# Fitting a minibinder to a DUF4304 protein

The surface our binder covered was a stretch of β-strands with exposed aromatic and aliphatic side chains, bordered by loops and helices carrying many lysines and arginines. It belonged to a DUF4304 domain-containing protein from Pontibacillus.

The target sequence was: MVNKQIVKEKTIAMMEKELDALLKAKGFSRRKNSTKYLRNFKESSQGVELTTIINPKYQSHAEAHLYPWIKIEVPNVNKIALNMVGDEKLLANKPDITLRQPLETLIPKSYQKRLFFYEDEGYLQIGEKLKFYMINWVFNFLDEVSTAKGIVKSYENKDARPLKSDQWIIYVTASYISLDEYDKAKKVLEDNFSSIGKQKRYREAFNYLDKLKKNNY

We began with this helical, 64-residue minibinder: SKKRLEKYISLAIFYAAYFGDPDDDDFVDSANNLAPVTEKSLSIIKSKLRRPFSDSFIDWLLDN

Predicted starting complex, target first:
């Protein structure tokens, strides 16, 4: 019988064997009993976080469903984003997270399959798949899209990798503001929040930019 | 059918992890048991996700 602690221990064993050396070489660290990798720079941090669903009823014989996430935190951008919207609820009650999305959204569709753990041998095979994804797609994304400049470049290049959401639009806008690009910031809001409903929902963001432009011209 | 129920689980997993705490028991419960899988509950979750997310992303979740 498989329980949460047993699956966690097997997941950590897989991470130790297949992932720790690779992630450490890229500057990530993990506490001994954690399934989360963290990398800190002066102006940002990134996470690679492994979560599991134990004994998934939708997949017979699987001990667990592994659901990995990436996380990006850019504190200066996050602070501006919160000041701009004035309400944490508009940032999914997670104002300290610039971007969080399934790791699988960063890899080619042909590789996007649910990762299931089946008894001990399956854990190592999953580790090898994750290593391959990290090397070929995930590290590049985290390196490119972890600063205000990287975020706006991603937006300008129509990068499909970041999940399109209202929250992401707010963080793109805040990134332009952090770079003193107020006209570009206003255009992001206008282009993405053009409907009457979005204009009402994000009224404080529009007001914030109008005040900033007024005070700087 | 069972295929439709499996697709609902993908939406529930994403919703619980994105808006909640994926290390919480509520994440496991929402992914396995707690959301009764009905046409109404599926429609409600899809509506909530479509508010901030694109239709193409919601379709991706349903396929995976």
């Amino acid at each position: 019988m498989v329980n949460k602690q047993i699956v966690k221990e097997k997941t950590i064993a897989m991470m130790e064997k297949e992932l720790d050396a690779l992630l450490k070489a890229k500057g990530f660290s993990r506490r001994k009993n954690s399934t989360k990798y963290l990398r800190n720079f002066k102006e940002s941090s990134q996470g690679v976080e492994l979560t599991t669903i134990i004994n998934p009823k939708y997949q017979s014989h699987a001990e667990a469903h592994l659901y990995p996430w990436i996380k990006i935190e850019v504190p200066n951008v996050n602070k501006i984003a919160l000041n701009m919207v004035g309400d944490e609820k508009l940032l999914a009650n997670k104002p300290d997270i610039t971007l969080r999305q399934p790791l699988e959204t960063l890899i080619p569709k042909s590789y996007q399959k649910r990762l299931f753990f089946y008894e001990d041998e399956g854990y190592l095979q999953i580790g090898e798949k994750l290593k391959f994804y990290m090397i070929n797609w995930v590290f590049n994304f985290l390196d490119e899209v972890s600063t205000a400049k990287g975020i706006v470049k991603s937006y300008e290049n129509k990068d499909a990798r970041p999940l399109k959401s209202d929250q992401w639009i707010i963080y793109v806008t805040a990134s332009y503001i952090s770079l003193d690009e107020y006209d570009k910031a206003k255009k992001v809001l206008e282009d993405n929040f053009s409907s009457i409903g979005k204009q009402k929902r994000y009224r404080e963001a529009f007001n914030y930019l109008d005040k900033l432009k007024k005070n700087n011209y | 059918s069972k295929k439709r129920l499996e697709k609902y689980i993908s939406l529930a997993i994403f919703y619980a992890a994105y808006f909640g705490d994926p290390d919480d028991d509520d994440f496991v419960d929402s992914a396995n048991n707690l959301a009764p899988v009905t046409e109404k509950s599926l429609s409600i979750i899809k509506s909530k996700l479509r508010r901030p997310f694109s239709d193409s992303f919601i379709d991706w979740l349903l396929d995976n």

All structures and binding outcomes here were computational estimates, and none was measured. Each variant was built from the best design up to that point, which I will call the parent sequence, and compared with it.

## 1. F19Y, V28N and R51E

Binder F19, in the first helix, rested on target A92, while V28, in the second, grazed target T52. Binder R51, in the third, hydrogen-bonded through its backbone to target K198, but sat near the like-charged target R201.

The binder bearing all three substitutions was predicted to outperform the starting design by far, and became the parent sequence. E51 formed a salt bridge with R201. N28 nestled against target I53 and I54 and hydrogen-bonded to the I54 backbone, whereas Y19 only brushed target A92 and K94. Relieving a repulsion and adding a hydrogen bond both plausibly helped, though I could not divide the credit.

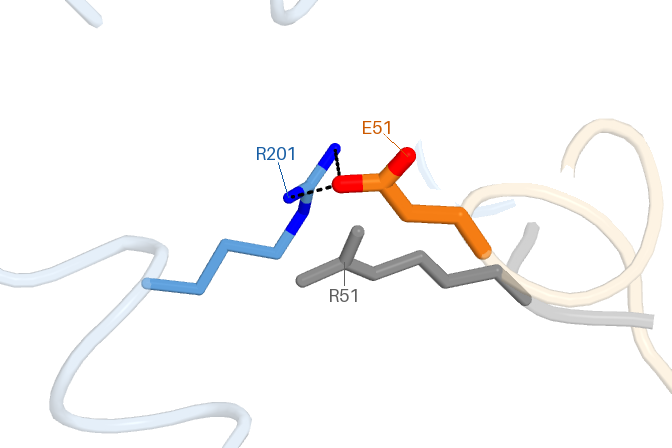
R51E is shown beside target R201, with the old side chain gray, the new one orange and the target's residues blue. The close-ups each come from a single predicted structure, whose polar contacts are dashed; the discussion ignores those that don't recur across predictions.

## 2. D26T

Binder D26, in the second helix, had no lasting contact with the target. Predicted engagement by the D26T variant persisted essentially unchanged, so the parent sequence stayed. Threonine made no lasting contact either, suggesting that this charge mattered little.

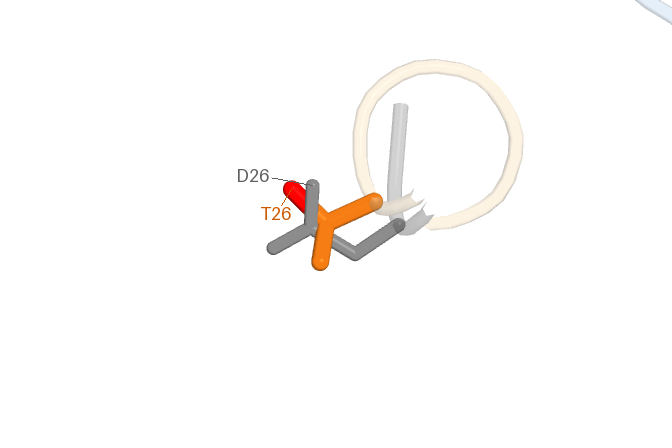
D26T is shown, with no target residue near enough to draw.

## 3. S10N

Binder S10, in the first helix, lay just within reach of target R114. Honestly, S10N looked like a wash in the predictions, and was not kept. Asparagine hydrogen-bonded to R114, but binder E51 lost its close packing with target R201. Another small polar residue apparently served about as well as serine.

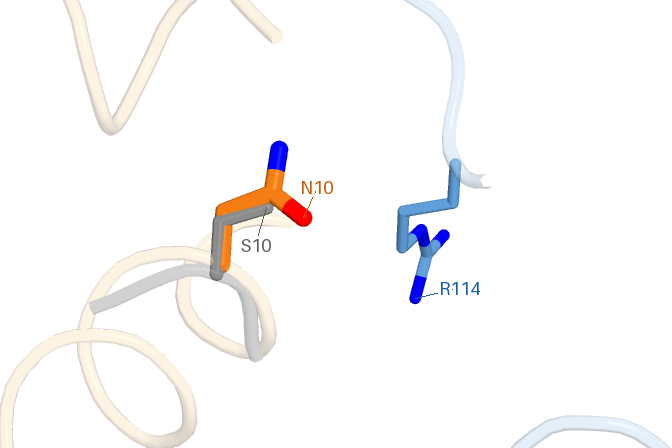
S10N is shown beside target R114.

## 4. I13V, F14N and D24F

In the first helix, binder I13 leaned on target I53, Y58 and Y67, and binder F14 on target W69, P102 and L163. Binder D24, in a loop, skimmed target K4.

Together, the substitutions appeared to impair predicted binding severely, and were dropped. The variant could not be placed reliably on the target. Shrinking I13 and making F14 polar probably stripped away central hydrophobic contact, although D24F may have contributed.

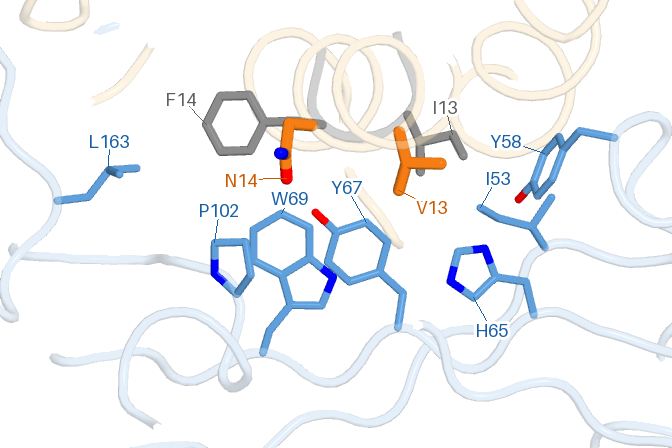
I13V and F14N are shown with target I53, Y58, H65, Y67, W69, P102 and L163.

## 5. F14Y and N32H

Binder F14 still occupied the patch at target W69, P102 and L163. Binder N32, in the second helix, hydrogen-bonded to the backbone of target I54, N55 and K57.

If the binder took on F14Y and N32H, its engagement was expected to be badly impaired, so neither went forward. No trustworthy complex emerged. An added hydroxyl might have suited the greasy patch poorly, or histidine might have missed asparagine's backbone partners; this pair could not tell us which.

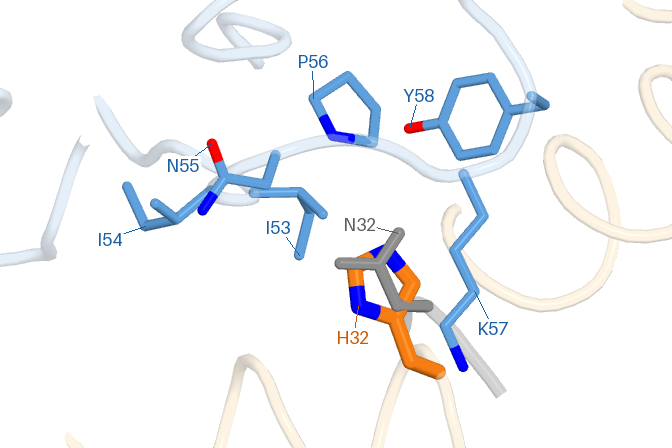
N32H is shown with target residues I53 through Y58.

## 6. P52V

Binder P52, in the third helix, shared a backbone-to-backbone hydrogen bond with target D166. The predicted outcome of P52V was a gain in binding, and it joined the parent sequence.

Valine preserved that bond and added packing against target D166 and Q167. Elsewhere, binder S10 hydrogen-bonded to target R114, while binder E51 packed less against target R201. The branched side chain probably covered this edge better than the proline ring had.

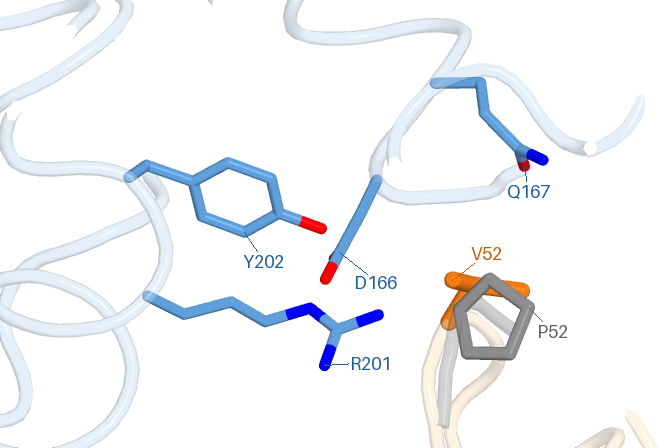
P52V is shown with target D166, Q167, R201 and Y202.

## 7. A35V

Binder A35, in the second helix, lay against target Y58. The binder bearing A35V was predicted to perform like the parent sequence, which we retained. Valine met the same tyrosine, while binder N32 lost its hydrogen bond to the target N55 backbone. The extra bulk seemed tolerable but unrewarded.

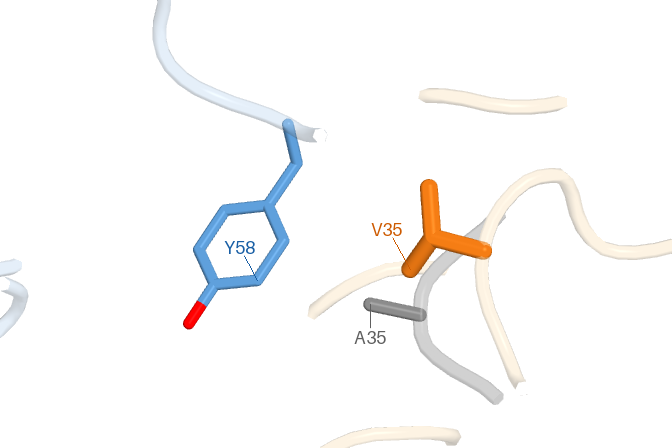
A35V is shown beside target Y58.

## 8. A17L

Binder A17, in the first helix, sat against target Y67 and W69, with its backbone hydrogen-bonded to target R100. Modelled engagement by the A17L variant waned, and alanine stayed.

Leucine still touched both rings, but the R100 bond disappeared. Binder F14 also lost target L163, and binder F27 lost target T51 and I53. I inferred that the larger side chain had wedged the surfaces apart.

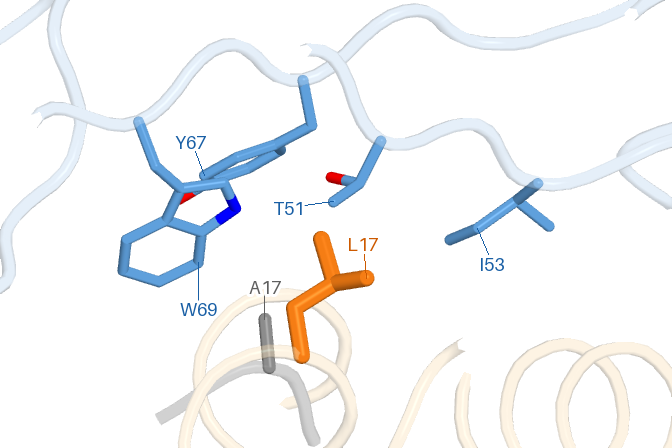
A17L is shown with target T51, I53, Y67 and W69.

## 9. L62K

Binder L62, in the C-terminal loop, made no consistent target contact. Honestly, L62K looked like an improvement in predicted binding, and it entered the parent sequence.

Lysine made no consistent contact either. However, neighbouring binder D63 gained a salt bridge with target R114, while binder F27 slipped off target T51. The benefit was probably indirect, perhaps through a repositioned tail.

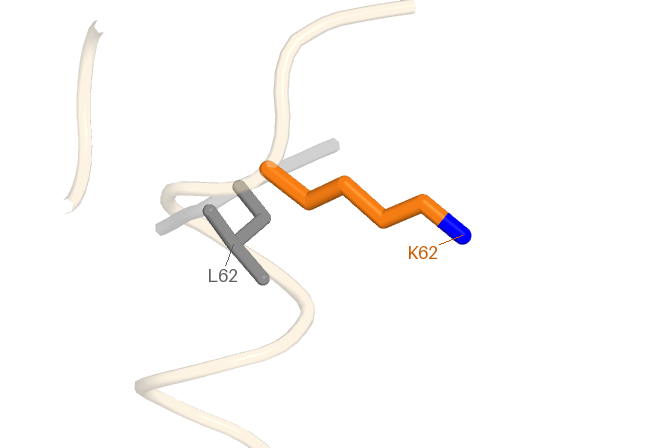
L62K is shown, with no target residue within drawing range.

## 10. A31V and N64R

Binder A31, in the second helix, rested on target I53, and the terminal binder N64 grazed target K109. The pair appeared to impair modelled binding, and this variant was set aside.

V31 still met I53. R64 formed a salt bridge with target E104 and hydrogen bonds with target Q112 and R114. Yet despite some other gains, binder I13 lost target Y58, binder A17 lost target Y67, and binder N32 lost its bond to target N55. Peripheral contacts may have come at the centre's expense, though neither substitution was tested alone.

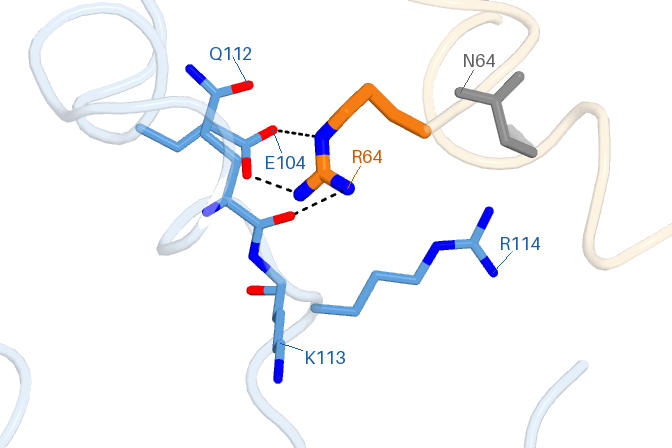
N64R is shown with target E104, Q112, K113 and R114, the old binder laid onto the new pose.

## 11. D25E

Binder D25, in the loop after the first helix, lightly touched target K4. With D25E, engagement was expected to be preserved, and the parent sequence stood. The longer acid found no steady partner, although binder F27 regained target T51. The contact with K4 was probably too marginal to matter.

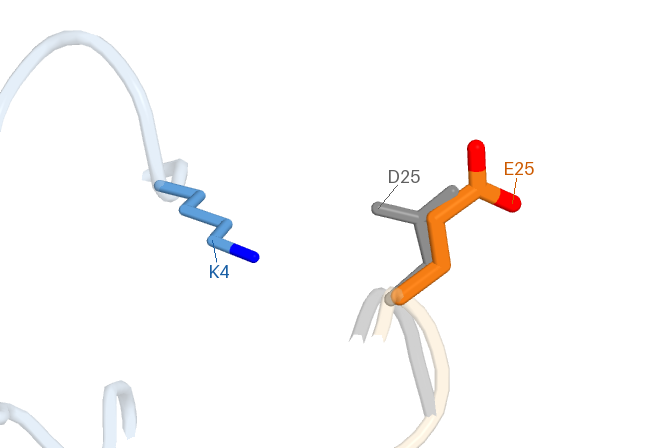
D25E is shown near target K4.

## 12. S10V

We came back to binder S10, still at the fringe of target R114. The predicted outcome of S10V was a large loss of binding, so serine remained.

Valine pressed against R114, while binder F27, V52 and W60 lost contacts with target I53, D166 and K109, respectively. Since asparagine had been tolerated, a branched, nonpolar side chain probably suited this spot beside arginine poorly and disturbed the wider fit.

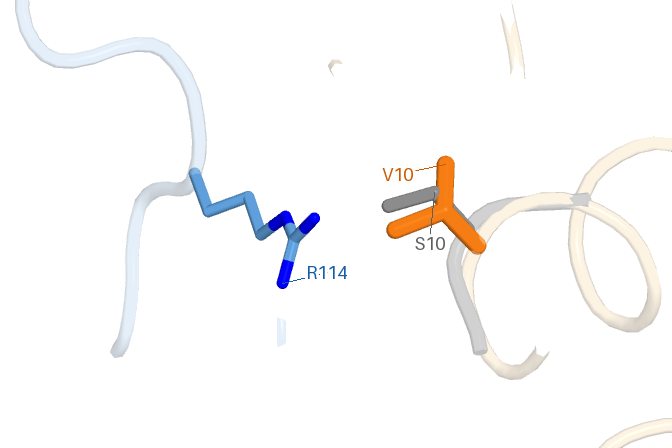
S10V is shown beside target R114.

## 13. D59K

Binder D59, in the fourth helix, had no regular target partner. The binder bearing D59K was computed to match the parent sequence, and was not adopted. Lysine found no partner either, which suggested that the interface was indifferent to charge here.

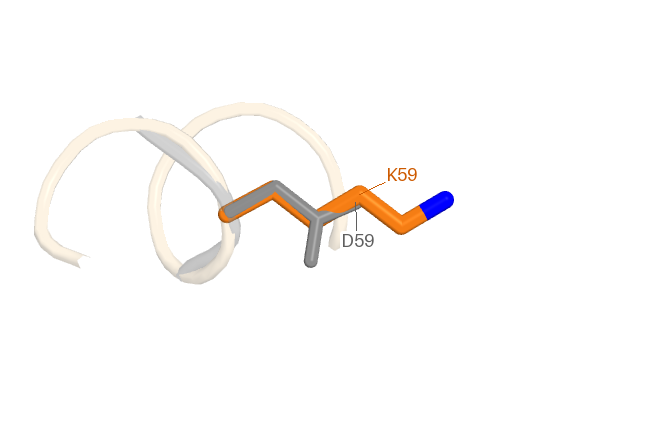
D59K is shown, with no target residue close enough to appear.

## 14. Y18Q, D24W and N32D

Binder Y18, in the first helix, hydrogen-bonded to target Q167 and, through its backbone, to target K94. Binder D24 brushed target K4, and binder N32 held the backbone of target I54, N55 and K57.

Predicted engagement by this triple variant waned sharply, and we discarded it. Its position on the target was unresolved. Glutamine removed an aromatic ring, and aspartate could not donate hydrogen bonds as asparagine had. Either was a plausible cause, and D24W could not be excluded.

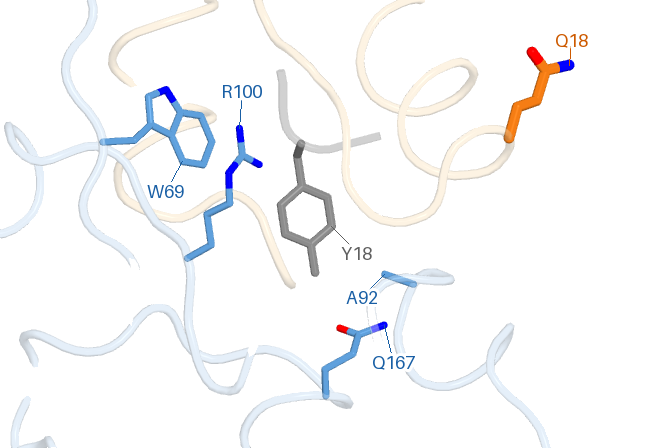
Y18Q is shown with target W69, A92, R100 and Q167, the variant laid onto the earlier design's pose.

## 15. Y18K

Here binder Y18, with its bonds to target K94 and Q167, was changed alone. Honestly, Y18K looked like a big step backward in the predictions, and tyrosine stayed.

No dependable binding arrangement was found. Lysine would have brought positive charge near target K94 and R100. Because the glutamine-containing variant had also fared badly, losing the tyrosine itself may have mattered too.

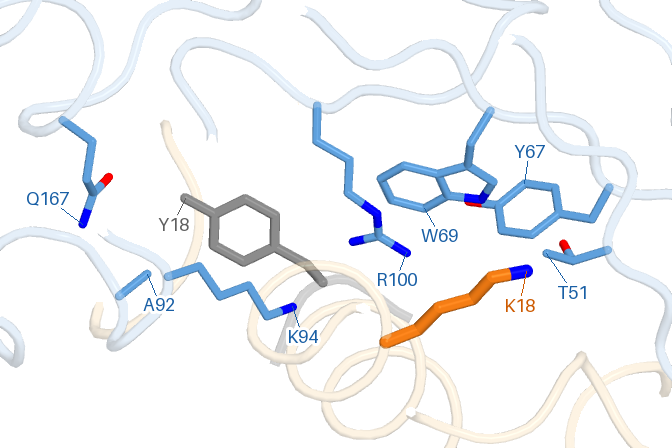
Y18K is shown with target residues including W69, K94, R100 and Q167, the variant laid onto the earlier design's pose.

## 16. P36T

Binder P36, just after the second helix, made glancing contact with target K57. P36T appeared to impair computed binding, and was left behind.

Threonine sat more closely against K57, and binder W60 exchanged some contacts for others. Binder Y18 lost its bond to target Q167, and binder F53 lost target K164. Proline's rigidity may have helped hold the binder's shape, but the local contacts did not explain the decline.

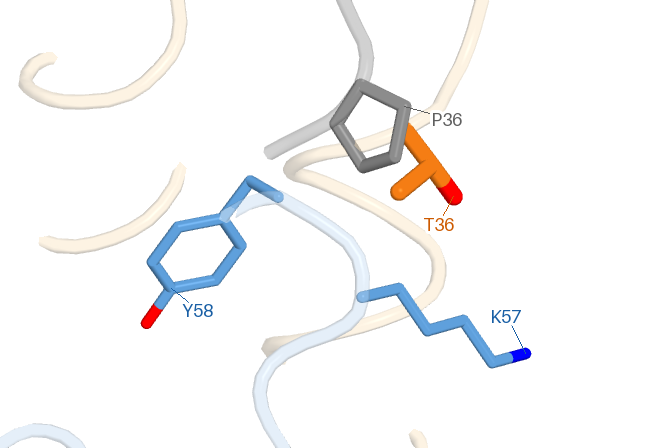
P36T is shown with target K57 and Y58.

## 17. A12G and A31V

Binder A12, in the first helix, had no persistent target contact, while binder A31 lay on target I53. If the binder took on both substitutions, its engagement was expected to be enhanced, and both were kept.

G12 stayed clear of the target, and V31 remained on I53. Binder Y18 gained a backbone hydrogen bond to target R100, binder F27 moved from target I53 to T51, and binder F53 lost target K164. A subtle resettling may have helped. Since A31V had also appeared in a poorer variant, I could not credit valine alone.

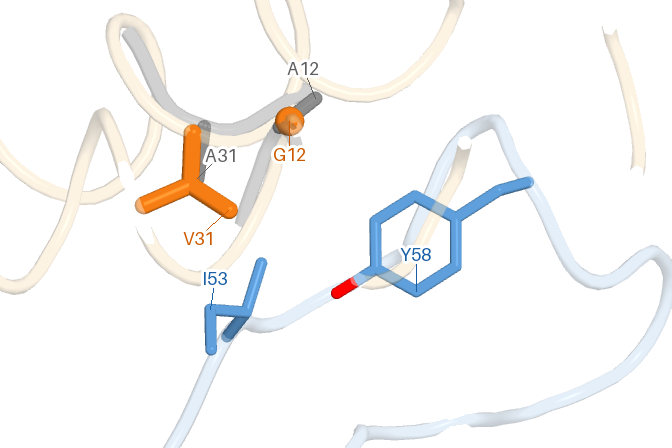
A31V and A12G are shown with target I53 and Y58.

## What this target wanted from a binder

The best design carried A12G, F19Y, V28N, A31V, R51E, P52V and L62K. It was predicted to bind far better than the start, with a confidently modelled interface.

Its sequence was: SKKRLEKYISLGIFYAAYYGDPDDDDFNDSVNNLAPVTEKSLSIIKSKLREVFSDSFIDWLKDN

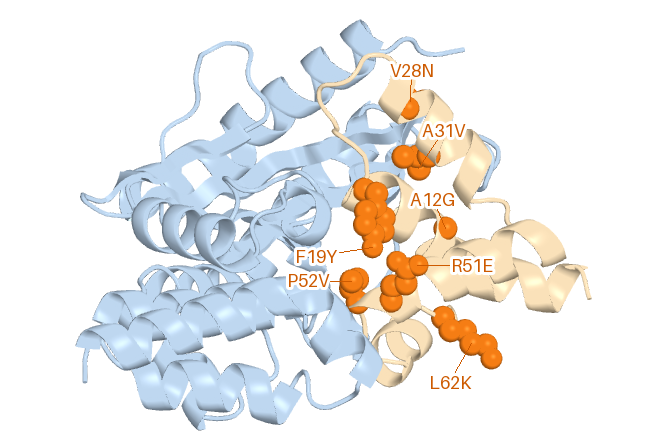
The final complex is shown with the target pale blue, the binder pale orange and side chains that differ from the start as orange spheres.

The predictions favored a hydrophobic first helix, with binder I9 and I13 against target Y58 and binder F14 against target W69, P102 and L163. Alongside these, they favored a small residue at binder position 17, tyrosine at 18 and a small polar residue at 10, facing target R114.

In the second helix, the favored designs used asparagines at 28 and 32 to hydrogen-bond to the target backbone between I54 and K57, with proline following at 36. Farther along, binder V52 met target D166, binder F53 and F57 covered target L163, and binder W60 lay on target T105, K109 and Q112.

Acids suited the basic rim, with binder D23 at target K36 and binder D63 at target R114. Glutamate at binder position 51 avoided a like-charge pairing with target R201, although its salt bridge was absent from the final model.

The predictions disfavored bulk at binder position 17, valine at 10, lysine at 18 and threonine at 36. Every variant that altered F14 or N32 also fared badly, always in combination with other substitutions. Added contacts at the edge were no assurance of better predicted binding when central ones were lost.